Researcher: The binder covers a largely helical surface of the target, where nonpolar patches lie among charged side chains and neighbouring loops. The target is a response regulatory domain-containing protein from an unclassified Loktanella, and the binder is a helical miniprotein of 89 residues.

Target sequence: MGHAGRNTRALIVEPDADLGRLWARHLEHLDIDVVLTATAPAAVTALEAGGFDVIVINLEQDNGSALAVADVASLRHPRANVVFVTSGRFFSDGSIFAFSGNARMMVQSTTPPDDLAQIVRHYGSGVSPADAVPQSPAKD

Starting binder: SLMLIFEIAAKLSKKLFELFRQLKKEVFEEGKDFKESAERLFDEFMSFFDEVIEENKEGVTKGEERELRRVFQKKFRNMAKYVERKKNQ

Co-folded model of the target and the binder:
């Protein structure tokens, strides 16, 4: 234990409890502290209670609510980076970056959990790259 | 409160998505002029914005209103730029 600082802290907003727990396990293997929430209001409550370095938001919930979580995060925790996750065709053309200034990345929900965990570790470390094109290649 | 700001932002985002789809329909399906459609929909969005803020004025500080306005005006401009870029491809 050569590091005395606190761990990276991540918030996950994922309605599917099994998927959320899967992601949390992989992040915890990287020594990331995870708060797992299933709804946008629960995520807002978590954001009010504490700070986060990175926020993972599944867009499968109400689209307005998912973006609103990112907006609230930018107001309360302006250094936190947002990673969106989608399983649908909304925003697959990269339009999410038009609607969210703190979005760093959008990935498919089928992204291997280890890859997602590395992406989250990267953006949880305080990196502020230019707005990104989705990291996963288009499937076709 | 942060929950109130979330509720306001969610309502504004829902409206923005509706106007995004409407802008795409007017430009790509109905052949309307991009600038005319974007300007009209911006005015519609900002009227809706003002209505939502007025409905919640006792719970929103002037600083919060100013930041929400800045954020959502930028979002509309970015969505309009996105549609314009797609039109020109």
């Amino acid at each position: 234990m050569g590091h005395a600082g606190r761990n990276t802290r991540a918030l996950i907003v994922e309605p599917d409890a099994d998927l959320g727990r899967l992601w949390a396990r992989h992040l915890e293997h990287l020594d990331i502290d995870v708060v797992l929430t299933a709804t946008a209001p629960a995520a807002v409550t978590a954001l009010e209670a504490g700070g986060f370095d990175v926020i993972v938001i599944n867009l499968e919930q109400d689209n307005g609510s998912a973006l609103a979580v990112a907006d609230v995060a930018s107001l309360r925790h302006p250094r936190a980076n947002v990673v969106f996750v989608t399983s649908g065709r909304f925003f697959s053309d990269g339009s999410i970056f038009a609607f969210s200034g703190n979005a760093r990345m959008m990935v498919q929900s089928t992204t291997p959990p280890d890859d997602l965990a590395q992406i989250v570790r990267h953006y949880g470390s305080g990196v502020s790259p230019a707005d990104a094109v989705p990291q996963s290649p288009a499937k076709d | 409160s942060l929950m109130l700001i979330f509720e306001i932002a969610a309502k504004l985002s829902k409206k923005l998505f509706e106007l995004f789809r409407q802008l795409k329909k007017e430009v790509f399906e109905e052949g309307k002029d991009f600038k005319e459609s974007a300007e009209r929909l911006f005015d519609e969005f900002m009227s809706f914005f003002d209505e939502v803020i007025e409905e919640n004025k006792e719970g929103v500080t002037k600083g919060e209103e100013r930041e929400l306005r800045r954020v959502f005006q930028k979002k509309f401009r970015n969505m309009a730029k996105y549609v314009e870029r797609k039109k020109n491809q």

How do they meet?

Modeller: Every structure and every effect on binding discussed here is computed, not measured. The binder's first helix runs from target Val44 past Ala68 to Phe99, while its third helix meets target Asp71, Leu75, Asp93 and Phe99. Each step is compared with the running best, initially the starting binder.

Researcher: What comes of alanine in place of Lys75, on the binder's third helix?

Modeller: A large predicted loss. Lysine forms a salt bridge with target Asp71, hydrogen-bonds to the backbone of target Phe99 and rests against that residue. Alanine keeps only the nonpolar contact, suggesting that this design depends on the polar links.

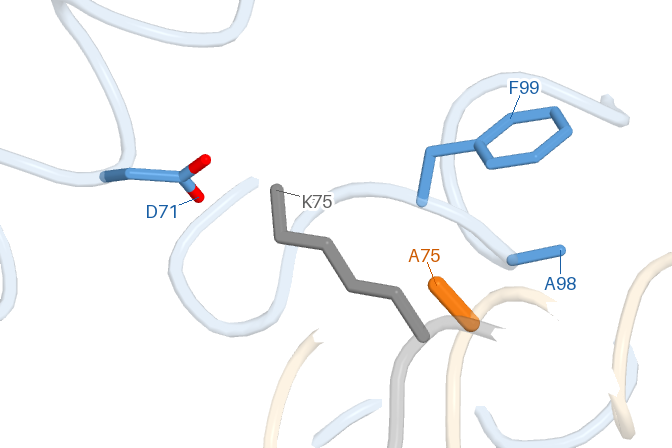
Alanine in place of binder Lys75 near target Asp71, Ala98 and Phe99, with the old side chain gray, the new one orange and target residues blue. These views use one predicted model apiece and draw its polar contacts as dashes; the text follows the consensus of the predictions, so the two can differ.

Researcher: And leucine in place of binder Phe6, glycine in place of Phe17 and methionine in place of Lys75, together?

Modeller: Computed binding goes down sharply. Previously, Phe6 covers the patch around target Val44 and Ala68, and Phe17 meets target Leu67, Phe91 and Phe99. The variant cannot be placed reliably on the target, so its contacts are unknown, and no single substitution can be blamed.

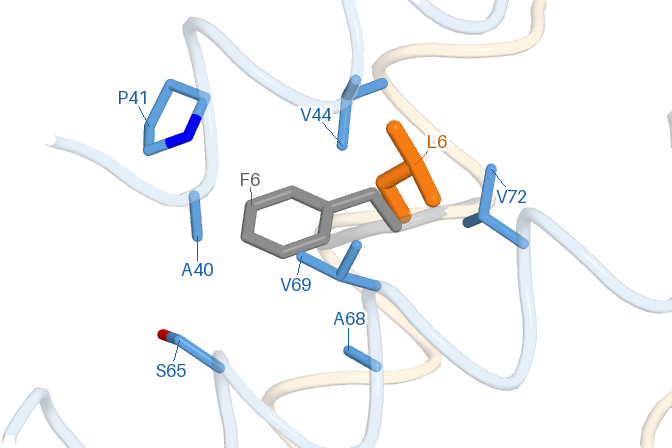
Leucine in place of binder Phe6, overlaid on the earlier design's pose beside target Val44, Ala68 and Val69.

Researcher: What about just isoleucine in place of Phe6, on the binder's first helix?

Modeller: It is predicted to destabilize the complex greatly. The ring touches target Ala40, Val44, Ser65, Ala68 and Val69, whereas isoleucine reaches only Val44 and Val72. A shorter, branched side chain probably cannot spread across these small residues as a flat ring does.

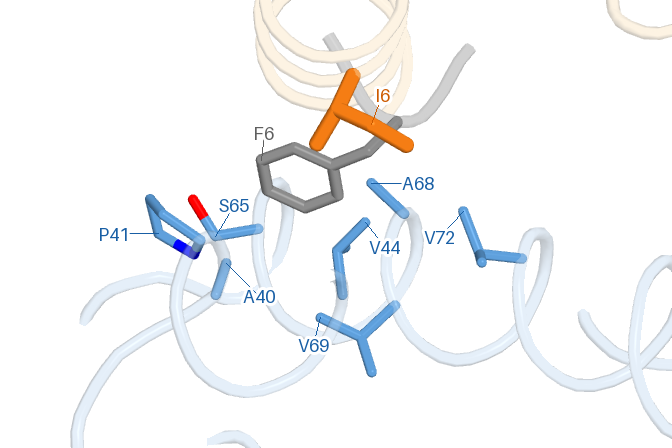
Isoleucine in place of binder Phe6, among target Ala40, Val44, Ala68 and Val72.

Researcher: How does methionine in place of binder Lys75 fare alone?

Modeller: It underperforms badly in silico. Methionine still lies against target Phe99, but loses the backbone hydrogen bond and the salt bridge to target Asp71. Similar length is apparently not enough here, and the starting binder remains the running best.

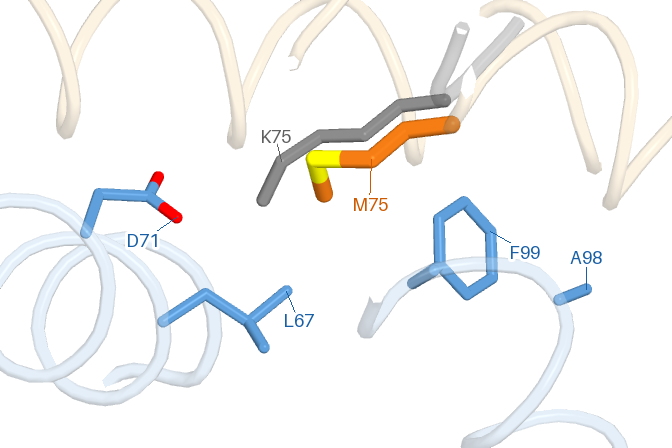
Methionine in place of binder Lys75, beside target Leu67, Asp71 and Phe99.

Researcher: What does isoleucine in place of Phe17 do on the binder's first helix?

Modeller: It brings a predicted gain and becomes part of the running best. Isoleucine keeps contact with target Leu67 and Phe91 and trades target Phe99 for Asn63, while binder Ser13 now reaches target Leu67. The smaller nonpolar side chain may let the helix settle more comfortably.

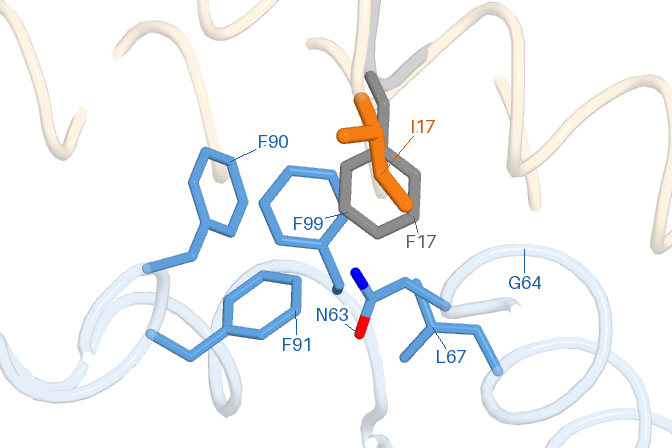
Isoleucine in place of binder Phe17, with target Asn63, Leu67, Phe91 and Phe99.

Researcher: Suppose the binder takes tyrosine in place of Leu2, asparagine in place of Phe6 and tryptophan in place of Tyr82?

Modeller: That is predicted to be very damaging. Tyr2 gains a backbone hydrogen bond with target Glu48 but leaves target Val44 and Leu47. Asn6 touches only target Val44 and Val72, and Trp82 stays against target Asp93 and Ser95 without tyrosine's hydrogen bonds. Losing the Phe6 ring is a plausible cause, though this step does not isolate it.

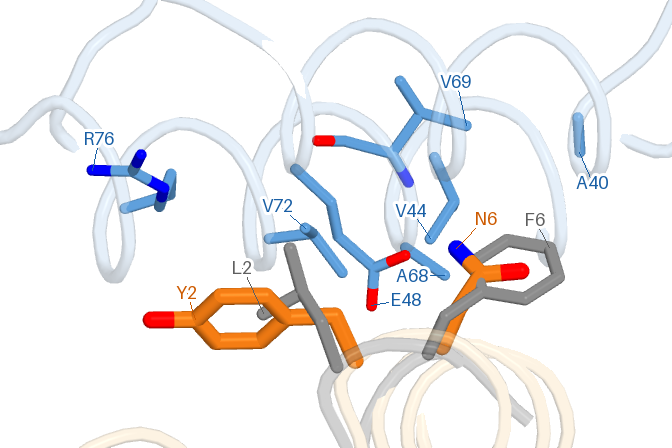
Asparagine in place of binder Phe6 and tyrosine in place of Leu2, near target Val44, Glu48, Val72 and Arg76.

Researcher: And arginine in place of binder Lys75?

Modeller: Computed binding goes down, so lysine stays. Arginine makes the same kinds of contact with target Asp71 and Phe99, including the salt bridge, which leaves the loss unexplained.

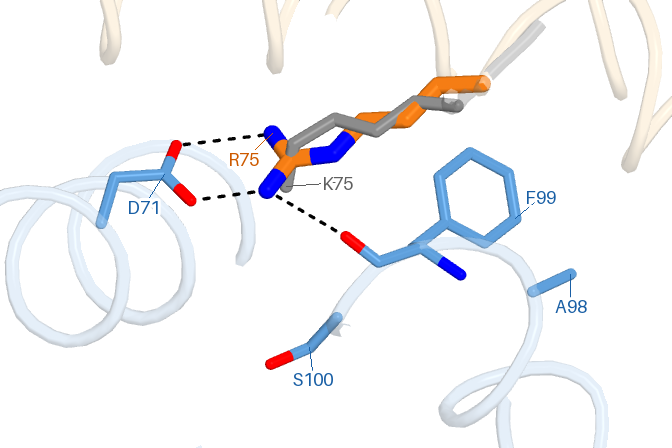
Arginine in place of binder Lys75, beside target Asp71, Phe99 and Ser100.

Researcher: What about asparagine in place of Ser13, on the binder's first helix?

Modeller: It is predicted to stabilize the complex, and is carried forward with Ile17. Like serine, asparagine sits against target Gly64 and Leu67, but it adds a hydrogen bond to target Asp71. Its amide reaches farther than serine's hydroxyl and can donate to the carboxylate, which may account for the gain.

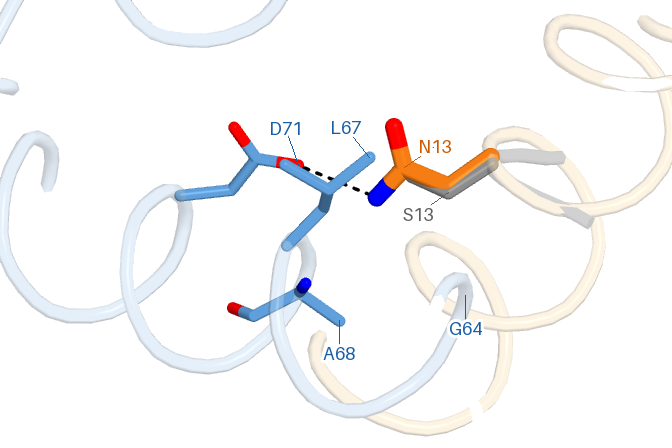
Asparagine in place of binder Ser13, with target Gly64, Leu67 and Asp71.

Researcher: How does glutamine in place of Asn78 do, on the binder's third helix?

Modeller: Computed binding is about level, and the running best keeps asparagine. Either amide rests against target Ala98, and the extra length finds no new partner.

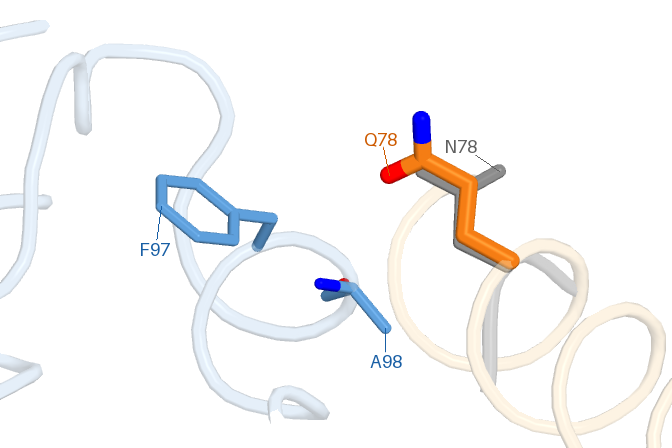
Glutamine in place of binder Asn78, near target Phe97 and Ala98.

Researcher: What follows from phenylalanine in place of binder Leu2, isoleucine in place of Arg21 and phenylalanine in place of Tyr82?

Modeller: The combination outperforms the running best in silico, and all three are kept. Phe2 retains target Leu47, Glu48, Val72 and Arg76 but not Val44. Ile21 meets target Phe90, where arginine has no lasting contact. Phe82 gives up a hydrogen bond to the backbone of target Asp93 and lies along Asp93, Gly94 and Ser95.

Elsewhere, binder Phe20 also reaches target Phe90, and binder Glu64 and Glu67 form salt bridges with target Arg76. Broader nonpolar coverage and charge pairing may both help, but the credit cannot be divided among the substitutions.

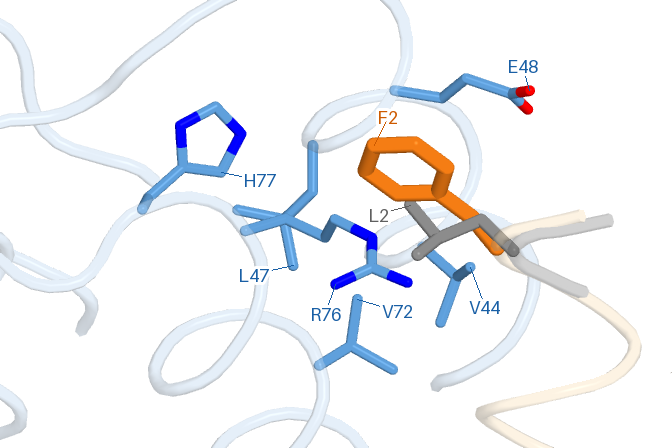
Phenylalanine in place of binder Leu2, among target Leu47, Glu48, Val72 and Arg76.

Researcher: And methionine in place of binder Phe6, threonine in place of Phe20 and glutamate in place of Lys75?

Modeller: Together they give a large predicted loss. Met6 loses target Ala40, Ser65 and Val69 while picking up Val72. Thr20 keeps target Phe99 but leaves Phe90 and Ser95, and Glu75 puts a negative charge near that of target Asp71. Any of these could hurt, and a new salt bridge from binder Lys24 to target Asp93 does not compensate.

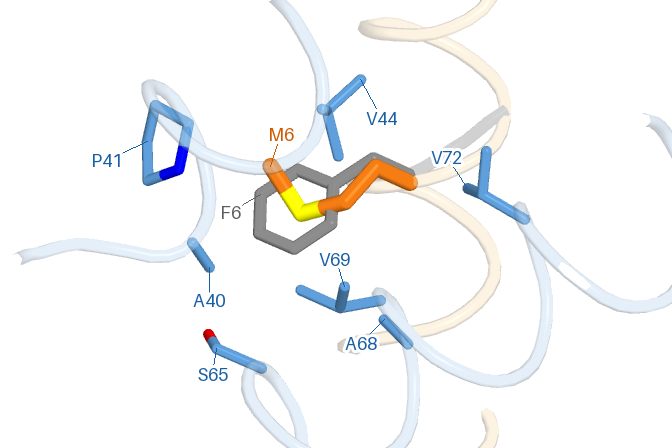
Methionine in place of binder Phe6, with target Pro41, Val44, Ala68 and Val72.

Researcher: What does histidine in place of Ala10 bring to the binder's first helix?

Modeller: Essentially no predicted change, so it is not adopted. Alanine only grazes target Gly64, Ser65 and Ala68. Histidine leans on Gly64 and Ser65 and hydrogen-bonds to target Asp62, but binder Phe6 loses touch with target Pro41. These effects may cancel.

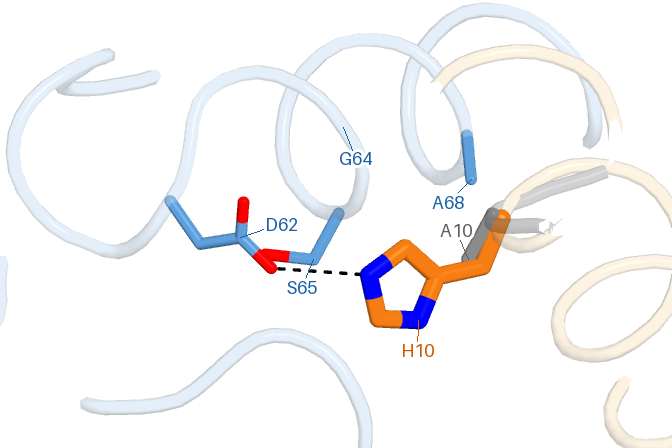
Histidine in place of binder Ala10, near target Asp62, Gly64 and Ser65.

Researcher: How does arginine in place of binder Lys75 fare in the present running best?

Modeller: It is again predicted to destabilize the complex. The links to target Asp71 and Phe99 persist, but binder Phe2, Glu64 and Glu67 lose target Leu47, Arg76 and Leu75, respectively. The bulkier charged group might shift the binder, though the earlier arginine step shows no such losses.

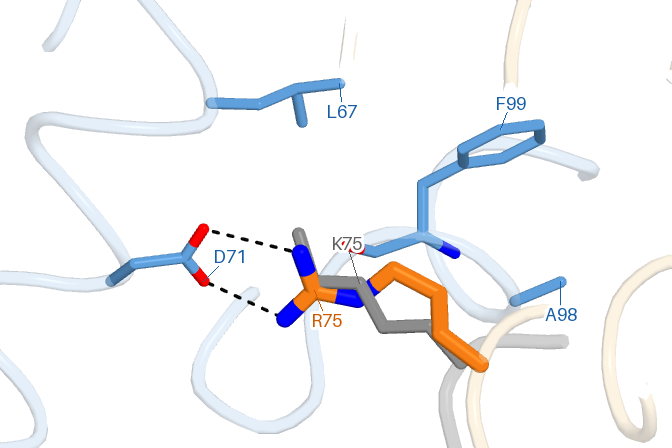
Arginine in place of binder Lys75, with target Leu67, Asp71 and Phe99.

Researcher: And tyrosine in place of binder Asn13?

Modeller: Computed binding drops steeply. Tyrosine keeps asparagine's contacts, including the hydrogen bond to target Asp71, and adds target Ala68 and Phe99, with a hydrogen bond to the latter's backbone. Those local contacts do not explain the result. Farther off, binder Phe2, Glu64 and Glu67 lose the same partners as in the preceding step, so the large ring may disturb how the binder sits.

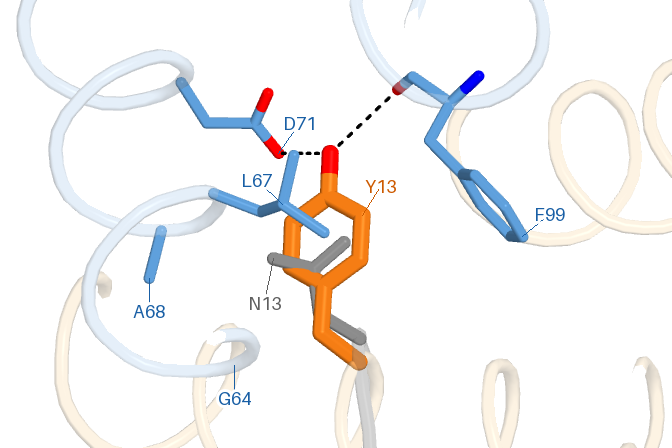
Tyrosine in place of binder Asn13, among target Leu67, Ala68, Asp71 and Phe99.

Researcher: What about isoleucine in place of binder Lys75?

Modeller: It is predicted to be tolerated, with no clear gain, so lysine remains. Isoleucine touches target Phe99 without either polar link, and binder Leu16 loses contact with that residue. The salt bridge is therefore not always needed. Isoleucine's shape may suit the site, or binder Asn13 may now satisfy target Asp71. Because alanine and methionine appear only in the starting background, these explanations cannot be separated.

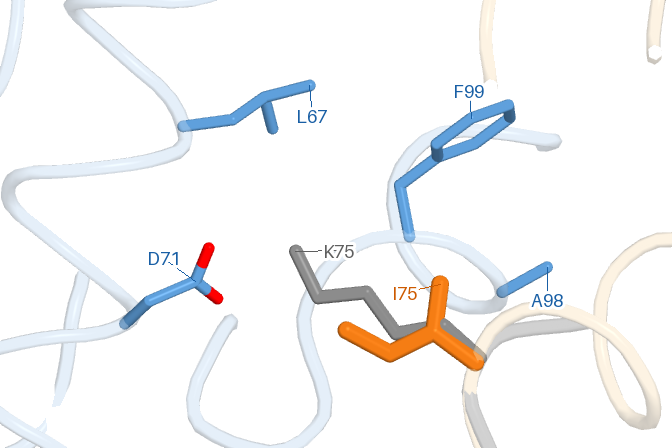
Isoleucine in place of binder Lys75, beside target Asp71, Ala98 and Phe99.

Researcher: What comes of valine in place of Glu67, on the binder's third helix?

Modeller: Computed binding holds about steady, and glutamate stays. Glutamate lies against target Leu75 and pairs with target Arg76, whereas valine merely brushes Leu75. Binder Glu64 also loses its bridge to Arg76. These charge pairs may contribute little, or be offset by new contacts from binder Phe2 to target Glu48 and from binder Ile17 to target Leu67.

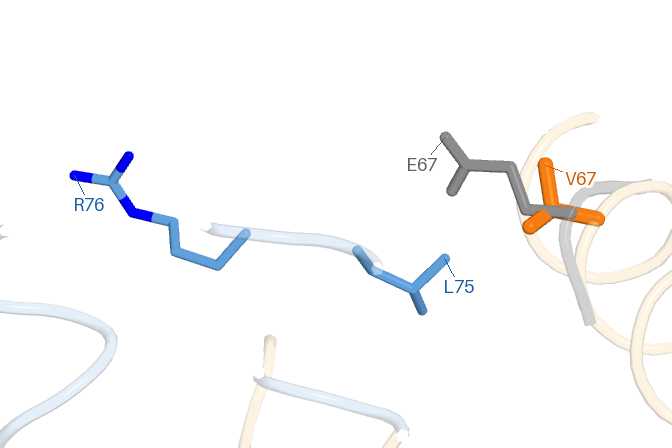
Valine in place of binder Glu67, near target Leu75 and Arg76.

Researcher: Which design is best overall?

Modeller: The one carrying Phe2, Asn13, Ile17, Ile21 and Phe82. It far outperforms the starting binder in silico, and its interface is predicted with confidence.

Final binder: SFMLIFEIAAKLNKKLIELFIQLKKEVFEEGKDFKESAERLFDEFMSFFDEVIEENKEGVTKGEERELRRVFQKKFRNMAKFVERKKNQ

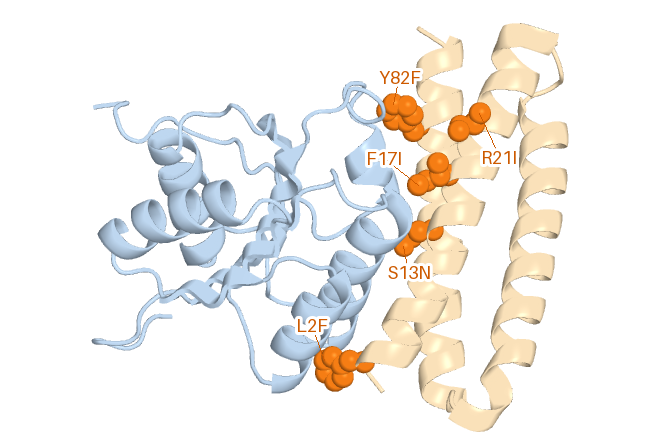
The whole final complex, with the target pale blue, the binder pale orange and side chains that differ from the start as orange spheres.

Researcher: So what does this target want from a binder?

Modeller: The predictions favor a mostly nonpolar first helix, with phenylalanine at binder position 6 spread over target Ala40, Val44, Ala68 and Val69. Every variant lacking that ring fares much worse, although only isoleucine is examined alone. At binder position 13 they favor a compact hydrogen-bond donor, asparagine, facing target Asp71. At position 17 they prefer isoleucine to phenylalanine. In the final model, binder Leu16, Ile17, Phe20, Ile21 and Met79 together cover target Phe90 and Phe99. Binder Phe2, Ile21 and Phe82 are supported only as a set.

On the third helix, lysine is the best-supported choice at binder position 75, linking target Asp71 and Phe99, though isoleucine matches it in the final background. The predictions argue against arginine there, against alanine or methionine at least in the starting binder, and, less directly, against glutamate. They also disfavor bulky tyrosine at position 13, despite its extra contacts. The substitutions at binder positions 10, 67 and 78 make little predicted difference, so those sites appear more forgiving.